# Mutating an antibody Fv against a DUF7508 protein

The target was a DUF7508 domain-containing protein from a Chloroflexota bacterium.

Target sequence: MPIRKPWIQPSEDSIRAIPAVVGVYEIADAEGNLLYIGQAGGREPFGLRTRIALHFGGADPNSVLRERAAQFRWEANQQYTTKRLEMLMQFQRDEGLEWPPAHTAGDWRDTPQLGRLRRSESTRRSSG

Starting Fv, numbered sequentially along each chain: VH: EVQLVQSGAEVKKPGESLKISCKGSGYSSFLNIIGWVRQMPGKGLEWMGLIDLDDSLTEYSPSFQGQVTISADKSITTAYLQWSSLKASDTAMYYCARRPFRRGSDSGSWGQGTLVTVSS VL: DIVMTQTPLSSPVTLGQPASISCRSSQSLLGDDGYILLSWLQQRPGQPPRLLIYEASNRYSGVPDRFSGSGAGTDFTLKISRVEAEDVGVYYCMQNFDSNVTFGGGTKVEIK

Structure prediction before any mutation:
């Protein structure tokens, strides 16, 4: 299921309001078109806060995110790996097996295997 | 451009307390996260931990958990590194660095270093 | 902890000749999001470290194009195509894949 929250505009205040927790997030362009479905795990310092802030600082190595990221939303979730895969599977069902554009930007490949069987977190940690 | 200015060199005896500082200027509009790095004489770099200056949330390297205190005063944009009881083995150069984590070019700002000498 | 192993320990180089520094991590530094969480730092004599390369291959602002980084997974290389006198110093790889950041042991580059 997609995150059922309004899109948030990046600002000093809105970025600082992101809690330092694990979870999932979505990045969209200014028109609300989904660009990326991401996660922040327990090894991420300050969790979602630092991970999401990266996408809006102008230095993101991912060209789609660097050039087009305009809005974000997030969900705290201890099962972030499973939730992210479910969100990606839903996107593909809705968009004809497409990835959000940032997952395949140029040589970029954040395209985890989306099988029907439940996957362990260890399988997904080496997806590149 | 972010500039980090550290407090001056310190000469201390074992058992004394010490608090050194790292004052930042030229902020990013999003996050101000400061990390601390130790370099013992003639040795490499060791990660100590980090702090978000705005809410003082900290994360320590396991090797330094309980050995030092990292703190901040957001009103003057300053991070601190503190020992309650110095040991001779704490003799080292200490650096602060802005946002040394994960992605992006903003992890390039380093303080000039604070030399701490602890000798009996 | 993620162990970072650098080789060589020392790299004496004739001025104008290339230098190559290897860094190996004990586990993959490729995030499941496609980011490669490896940086290279330079520490000139008597100076603080400075960032050269981030994301394994991206030069930081102001870094000359004679510096290049490559690699993915566990094996990474920093190359200096033509060593200059100002390149003398110690070079460190650094991983920030884990919140507990670790560094390689350093490689001293010196003019022979």
């Amino acid at each position: 299921m997609p995150i059922r929250k309004p899109w948030i505009q990046p600002s000093e205040d809105s970025i600082r309001a992101i809690p330092a927790v694990v979870g999932v997030y979505e990045i969209a362009d200014a028109e609300g078109n989904l660009l990326y479905i991401g996660q922040a795990g327990g090894r991420e310092p300050f969790g979602l806060r630092t991970r999401i802030a990266l996408h809006f600082g102008g230095a993101d190595p991912n060209s789609v995110l660097r050039e087009r990221a305009a809005q974000f939303r997030w969900e705290a979730n201890q099962q972030y790996t499973t939730k992210r895969l479910e969100m990606l599977m839903q996107f593909q069902r809705d968009e004809g097996l497409e990835w959000p554009p940032a997952h395949t930007a140029g040589d970029w490949r954040d395209t985890p295997q989306l099988g029907r069987l439940r996957r362990s977190e260890s399988t997904r940690r080496s997806s590149g | 451009e972010v500039q980090l200015v550290q407090s001056g060199a310190e000469v201390k005896k074992p058992g004394e307390s010490l608090k050194i500082s790292c004052k930042g200027s030229g902020y990013s509009s999003f996050l101000n996260i400061i990390g601390w790095v130790r370099q013992m004489p003639g040795k490499g770099l060791e990660w100590m931990g980090l702090i978000d200056l705005d809410d003082s949330l900290t994360e320590y390297s396991p090797s330094f958990q309980g050995q030092v205190t990292i703190s901040a005063d957001k009103s003057i944009t300053t991070a601190y590194l503190q020992w309650s009881s110095l040991k001779a083995s704490d003799t080292a150069m200490y650096y602060c660095a802005r946002r040394p984590f994960r992605r992006g070019s903003d992890s390039g700002s380093w303080g000039q270093g604070t030399l701490v000498t602890v000798s009996s | 902890d993620i162990v970072m192993t650098q080789t060589p320990l020392s790299s004496p180089v004739t001025l104008g000749q290339p230098a190559s520094i290897s860094c190996r991590s004990s586990q993959s530094l490729l995030g499941d999001d496609g980011y490669i969480l490896l940086s290279w730092l330079q520490q000139r004599p008597g100076q603080p470290p400075r960032l050269l390369i981030y994301e394994a291959s991206n030069r930081y602002s102001g870094v000359p194009d004679r510096f290049s980084g490559s690699g993915a997974g566990t094996d990474f290389t920093l190359k200096i195509s033509r060593v200059e006198a100002e390149d003398v110093g110690v070079y460190y790889c650094m991983q920030n894949f884990d919140s507990n950041v670790t560094f390689g042991g350093g490689t001293k580059v010196e003019i022979k």

Every structure and binding outcome described here was predicted by computer rather than measured.

1. The first mutant had leucine in place of heavy-chain Phe30, leucine in place of light-chain Gly34 and phenylalanine in place of light-chain Tyr35. It ranked worse than the starting design. Phe30 had rested against the target's Ser11, Ile15, Phe56 and Gly57, and Tyr35 had hydrogen-bonded to its Asp60. Losing the ring or the hydroxyl may have hurt, but the mutant could not be placed reliably on the target.

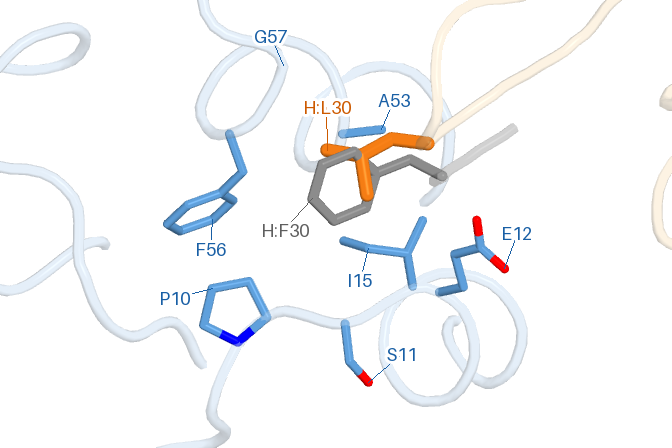
Leucine (orange) in place of heavy-chain Phe30 (gray), with target residues including Ser11, Ile15 and Phe56 in blue. Throughout, dashed lines are the polar contacts of just the one model drawn; only those that persist from model to model count as bonds in the text.

2. Tyrosine in place of Ser29, glutamate in place of Asn32 and lysine in place of Arg102, all heavy-chain mutations, were together predicted to impair binding. Only Arg102 had made substantial contact, forming a salt bridge with target Glu44 and touching target Pro45. Lysine keeps the charge but perhaps not the geometry, although no dependable complex emerged to check this.

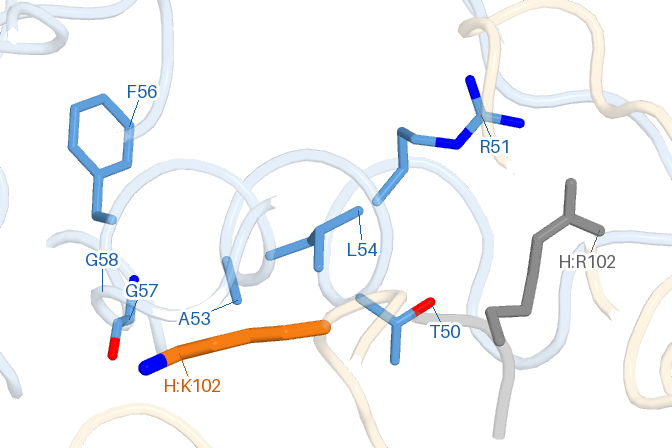
Lysine in place of heavy-chain Arg102, overlaid on the earlier pose, with target Thr50, Arg51 and Leu54.

3. With tyrosine in place of heavy-chain Asp54 and glutamine in place of light-chain Leu30, the design ranked far worse. Its position on the target was uncertain. Leu30 had made no lasting contact, so suspicion falls on removing the salt bridge between Asp54 and target Arg16, or on adding a bulky ring there.

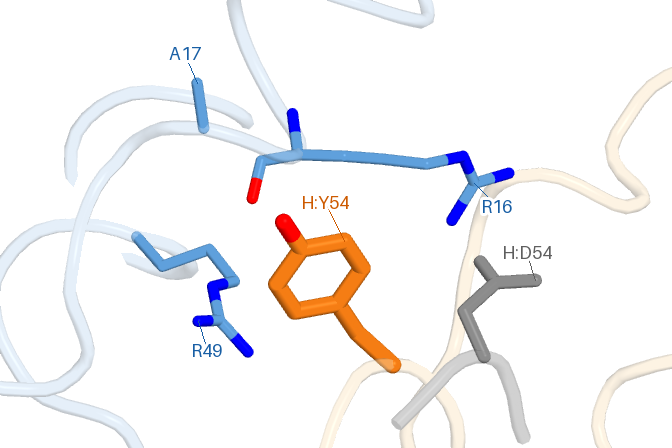
Tyrosine in place of heavy-chain Asp54, overlaid on the earlier pose, with target Arg16 and Arg49.

4. Lysines in place of heavy-chain Leu57, Phe101 and Arg103 gave a mutant far inferior by the score, so the starting design stood. Leu57 had lain against target Phe46, Phe101 had grazed target Pro45, and Arg103 had touched target Leu54. The new contacts were unresolved, but charged side chains probably suit the first two, nonpolar, partners poorly.

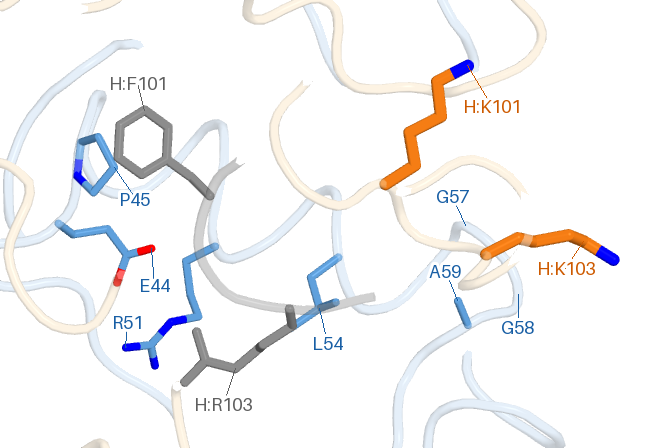
Lysines in place of heavy-chain Phe101 and Arg103, overlaid on the earlier pose, with target Pro45, Arg51 and Leu54.

5. Next came tyrosine in place of heavy-chain Phe30, phenylalanine in place of heavy-chain Asp52 and tyrosine in place of light-chain Phe97. This mutant ranked better and became the best design so far. Tyr30 kept the target's Ser11, Ile15 and Phe56, left Gly57 and reached Pro10 and Glu12. Phe52 traded a salt bridge with target Arg49 for packing against it, while staying on target Phe46. Tyr97 settled against target Arg43, previously only brushed. Broader aromatic packing plausibly outweighed the lost bridge and a loosened contact between heavy-chain Asp54 and target Arg16.

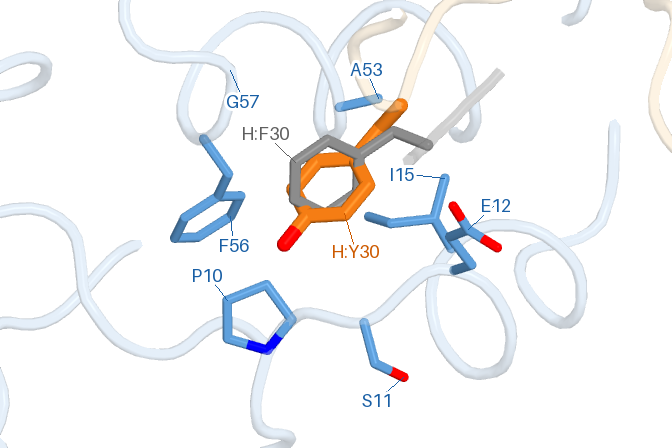
Tyrosine in place of heavy-chain Phe30, with target Pro10, Glu12, Ile15 and Phe56.

6. Serine in place of heavy-chain Asp54, with glycine in place of heavy-chain Arg103, left the ranking about the same and was not kept. Position 54 only skimmed target Arg16 either way. Glycine removed a likely repulsion from target Arg51, but also a hydrogen bond to target His55. Among other shifts, heavy-chain Lys74 gained a salt bridge with target Glu12, while light-chain Asp32 lost one with target Arg51. Gains and losses may have cancelled.

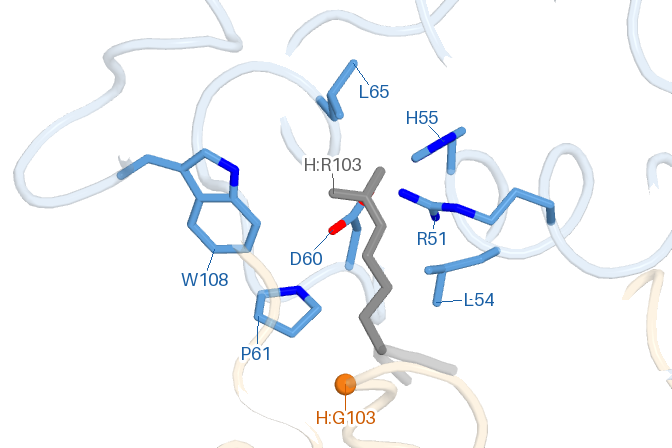
Glycine in place of heavy-chain Arg103, with target Arg51, His55 and Pro61.

7. The heavy chain received arginines in place of Tyr30 and Glu59, and serine in place of Asp106. These mutations were predicted to impair binding severely, and yielded no trustworthy complex. Glu59 had packed against target Pro45 and Phe46 and hydrogen-bonded to the latter's backbone. Arginines likely disrupted this contact or the aromatic packing at position 30, and all three mutations made the binder more positive near an arginine-rich surface.

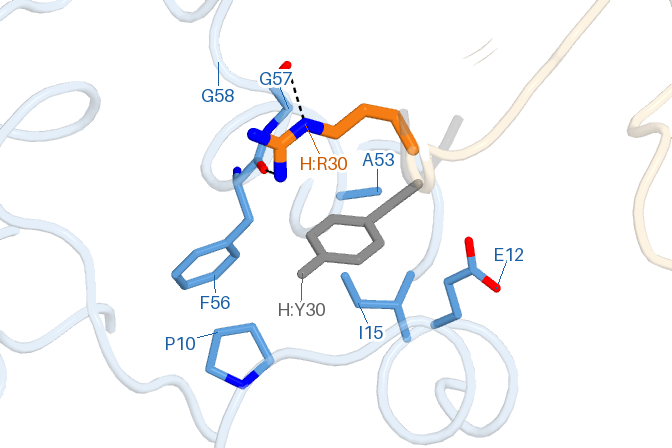
Arginine in place of heavy-chain Tyr30, with target Pro10, Glu12, Ile15 and Phe56.

8. A light-chain mutant with phenylalanine in place of Tyr35 and glutamate in place of Tyr97 ranked far worse. Tyr35 had leaned on the target's Pro61 and Trp108, and Tyr97 on its Arg43. Glutamate could in principle pair with that arginine, but the model found no convincing arrangement. Either the missing hydroxyl or the missing ring could be responsible.

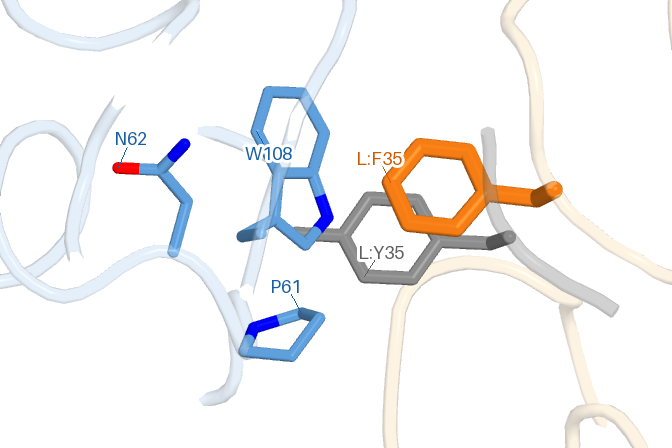
Phenylalanine in place of light-chain Tyr35, with target Pro61, Asn62 and Trp108.

9. Restoring phenylalanine in place of both heavy-chain Tyr30 and light-chain Tyr97 proved inferior by the score. Phe30 kept most contacts but missed target Glu12, while Phe97 still lay against target Arg43. Only two hydroxyls had been removed, so at least one apparently helped, and both tyrosines stayed.

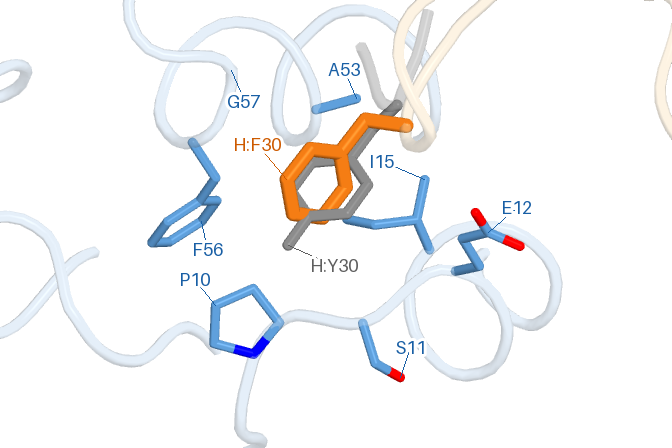
Phenylalanine in place of heavy-chain Tyr30, with target Pro10, Glu12, Ile15 and Phe56.

10. Valine in place of heavy-chain Glu59 was paired with tryptophan in place of light-chain Gly34. The mutant ranked far worse and had no clear binding position. Valine's side chain cannot hydrogen-bond to the backbone of target Phe46. Tryptophan might also have crowded target Trp108 and Arg109, which Gly34 had just reached, or strained a loop that needs glycine.

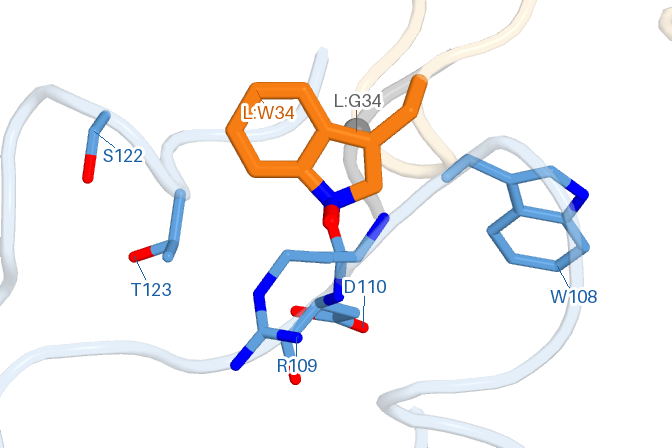
Tryptophan in place of light-chain Gly34, with target Trp108, Arg109 and Asp110.

11. Alanine in place of heavy-chain Leu57 and glutamate in place of light-chain Asp33 were predicted to impair binding greatly. Asp33 had formed a salt bridge with target Arg51 and a backbone hydrogen bond with target Trp108. The new contacts could not be established, but glutamate may be too long for that arrangement, and alanine too short to cover target Phe46.

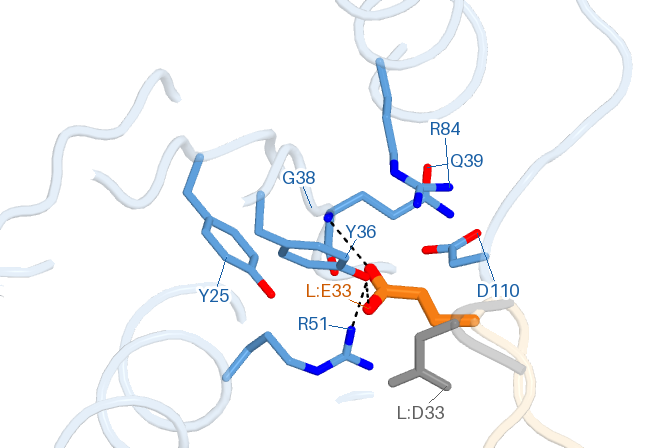
Glutamate in place of light-chain Asp33, with target Gln39, Arg51 and Arg84.

12. With glycine in place of heavy-chain Arg103 and lysine in place of light-chain Tyr60, the mutant was superior by the score and became the best design so far. Glycine lightly touched target Pro61, giving up the hydrogen bond to target His55 but removing a positive charge beside target Arg51. Heavy-chain Lys74 exchanged its proximity to target Arg16 for a salt bridge with target Glu12. Better charge matching may have helped, yet the same glycine and bridge brought no net gain in mutant 6. Position 60 had no steady contact before or after, so contacts cannot explain any contribution from it.

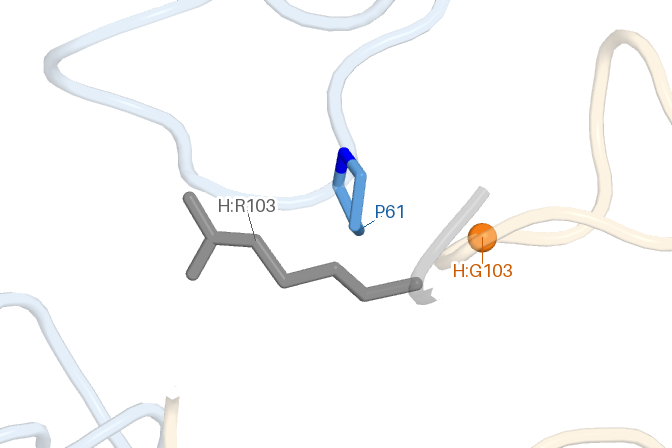
Glycine in place of heavy-chain Arg103, with the old binder overlaid on the new pose beside target Pro61.

13. Threonine in place of heavy-chain Asp55, combined with phenylalanine in place of light-chain Tyr35, ranked far worse. Asp55 had touched the target's Arg16 and formed a salt bridge with its Arg49, which neutral threonine cannot do. Without a reliable complex, that loss could not be weighed against the change at Tyr35, beside target Pro61 and Trp108.

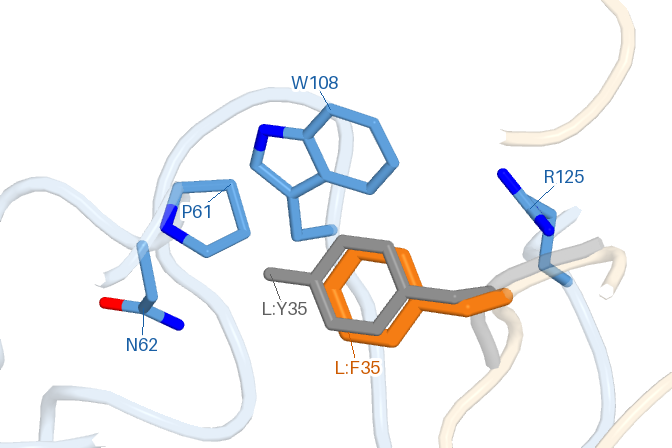
Phenylalanine in place of light-chain Tyr35, overlaid on the earlier pose, with target Pro61 and Trp108.

14. A heavy-chain mutant carried leucine in place of Ser29 and histidine in place of Phe52. By the score it was far inferior, and it was dropped. Its contacts were uncertain, but leucine may have been too large where serine met target Gly57, or histidine too polar to replace the phenyl ring against target Phe46 and Arg49.

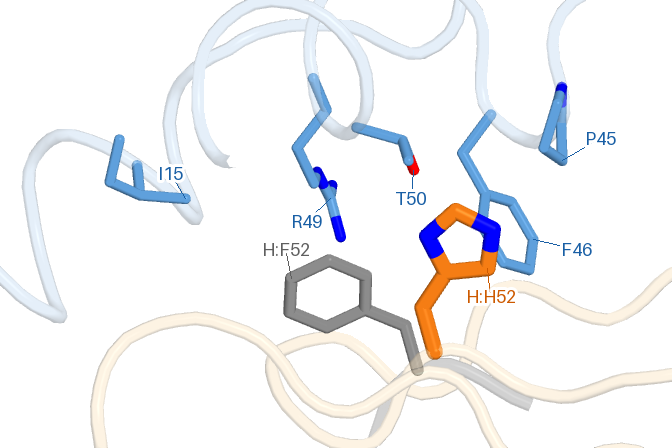
Histidine in place of heavy-chain Phe52, overlaid on the earlier pose, with target Phe46 and Arg49.

The best design overall was mutant 12, which carried heavy-chain Tyr30, Phe52 and Gly103 and light-chain Lys60 and Tyr97. It ranked far better than the start, and its interface was predicted with moderate confidence.

Final sequence: VH: EVQLVQSGAEVKKPGESLKISCKGSGYSSYLNIIGWVRQMPGKGLEWMGLIFLDDSLTEYSPSFQGQVTISADKSITTAYLQWSSLKASDTAMYYCARRPFRGGSDSGSWGQGTLVTVSS VL: DIVMTQTPLSSPVTLGQPASISCRSSQSLLGDDGYILLSWLQQRPGQPPRLLIYEASNRKSGVPDRFSGSGAGTDFTLKISRVEAEDVGVYYCMQNYDSNVTFGGGTKVEIK

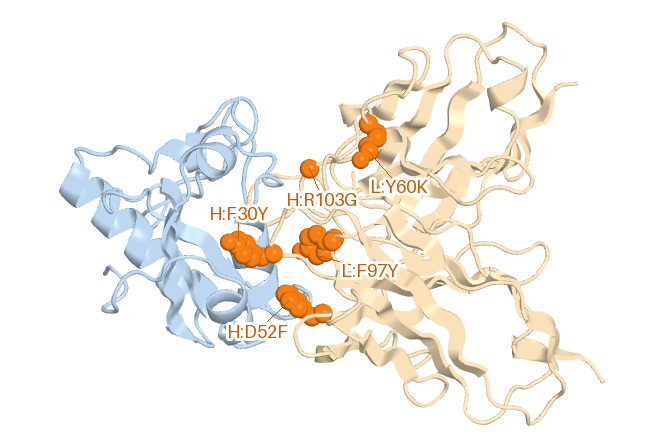
The whole final complex, with the target pale blue, the binder pale orange and the side chains that differ from the start as orange spheres.

For this target, the predictions favor nonpolar cover over its Phe46, supplied by heavy-chain Ile33, Leu50, Phe52 and Leu57, with heavy-chain Glu59 hydrogen-bonding to that residue's backbone. They also favor tyrosines at heavy-chain position 30, against target Pro10, Ile15 and Phe56, at light-chain position 97, against target Arg43, and at light-chain position 35, against target Pro61 and Trp108.

The favored charges mirror the target's. Heavy-chain Asp55 and light-chain Asp32 and Asp98 met its Arg49, Arg51 and Arg43, respectively, while heavy-chain Lys74 and Arg102 met its Glu12 and Glu44. Heavy-chain position 103 needed no side chain.

The predictions argue against putting positive charge at heavy-chain positions 30, 57 or 59, shrinking heavy-chain Leu57, enlarging light-chain Asp33 or Gly34, or removing the hydroxyl of light-chain Tyr35. Because every mutant combined mutations, each preference for a single position remains an inference.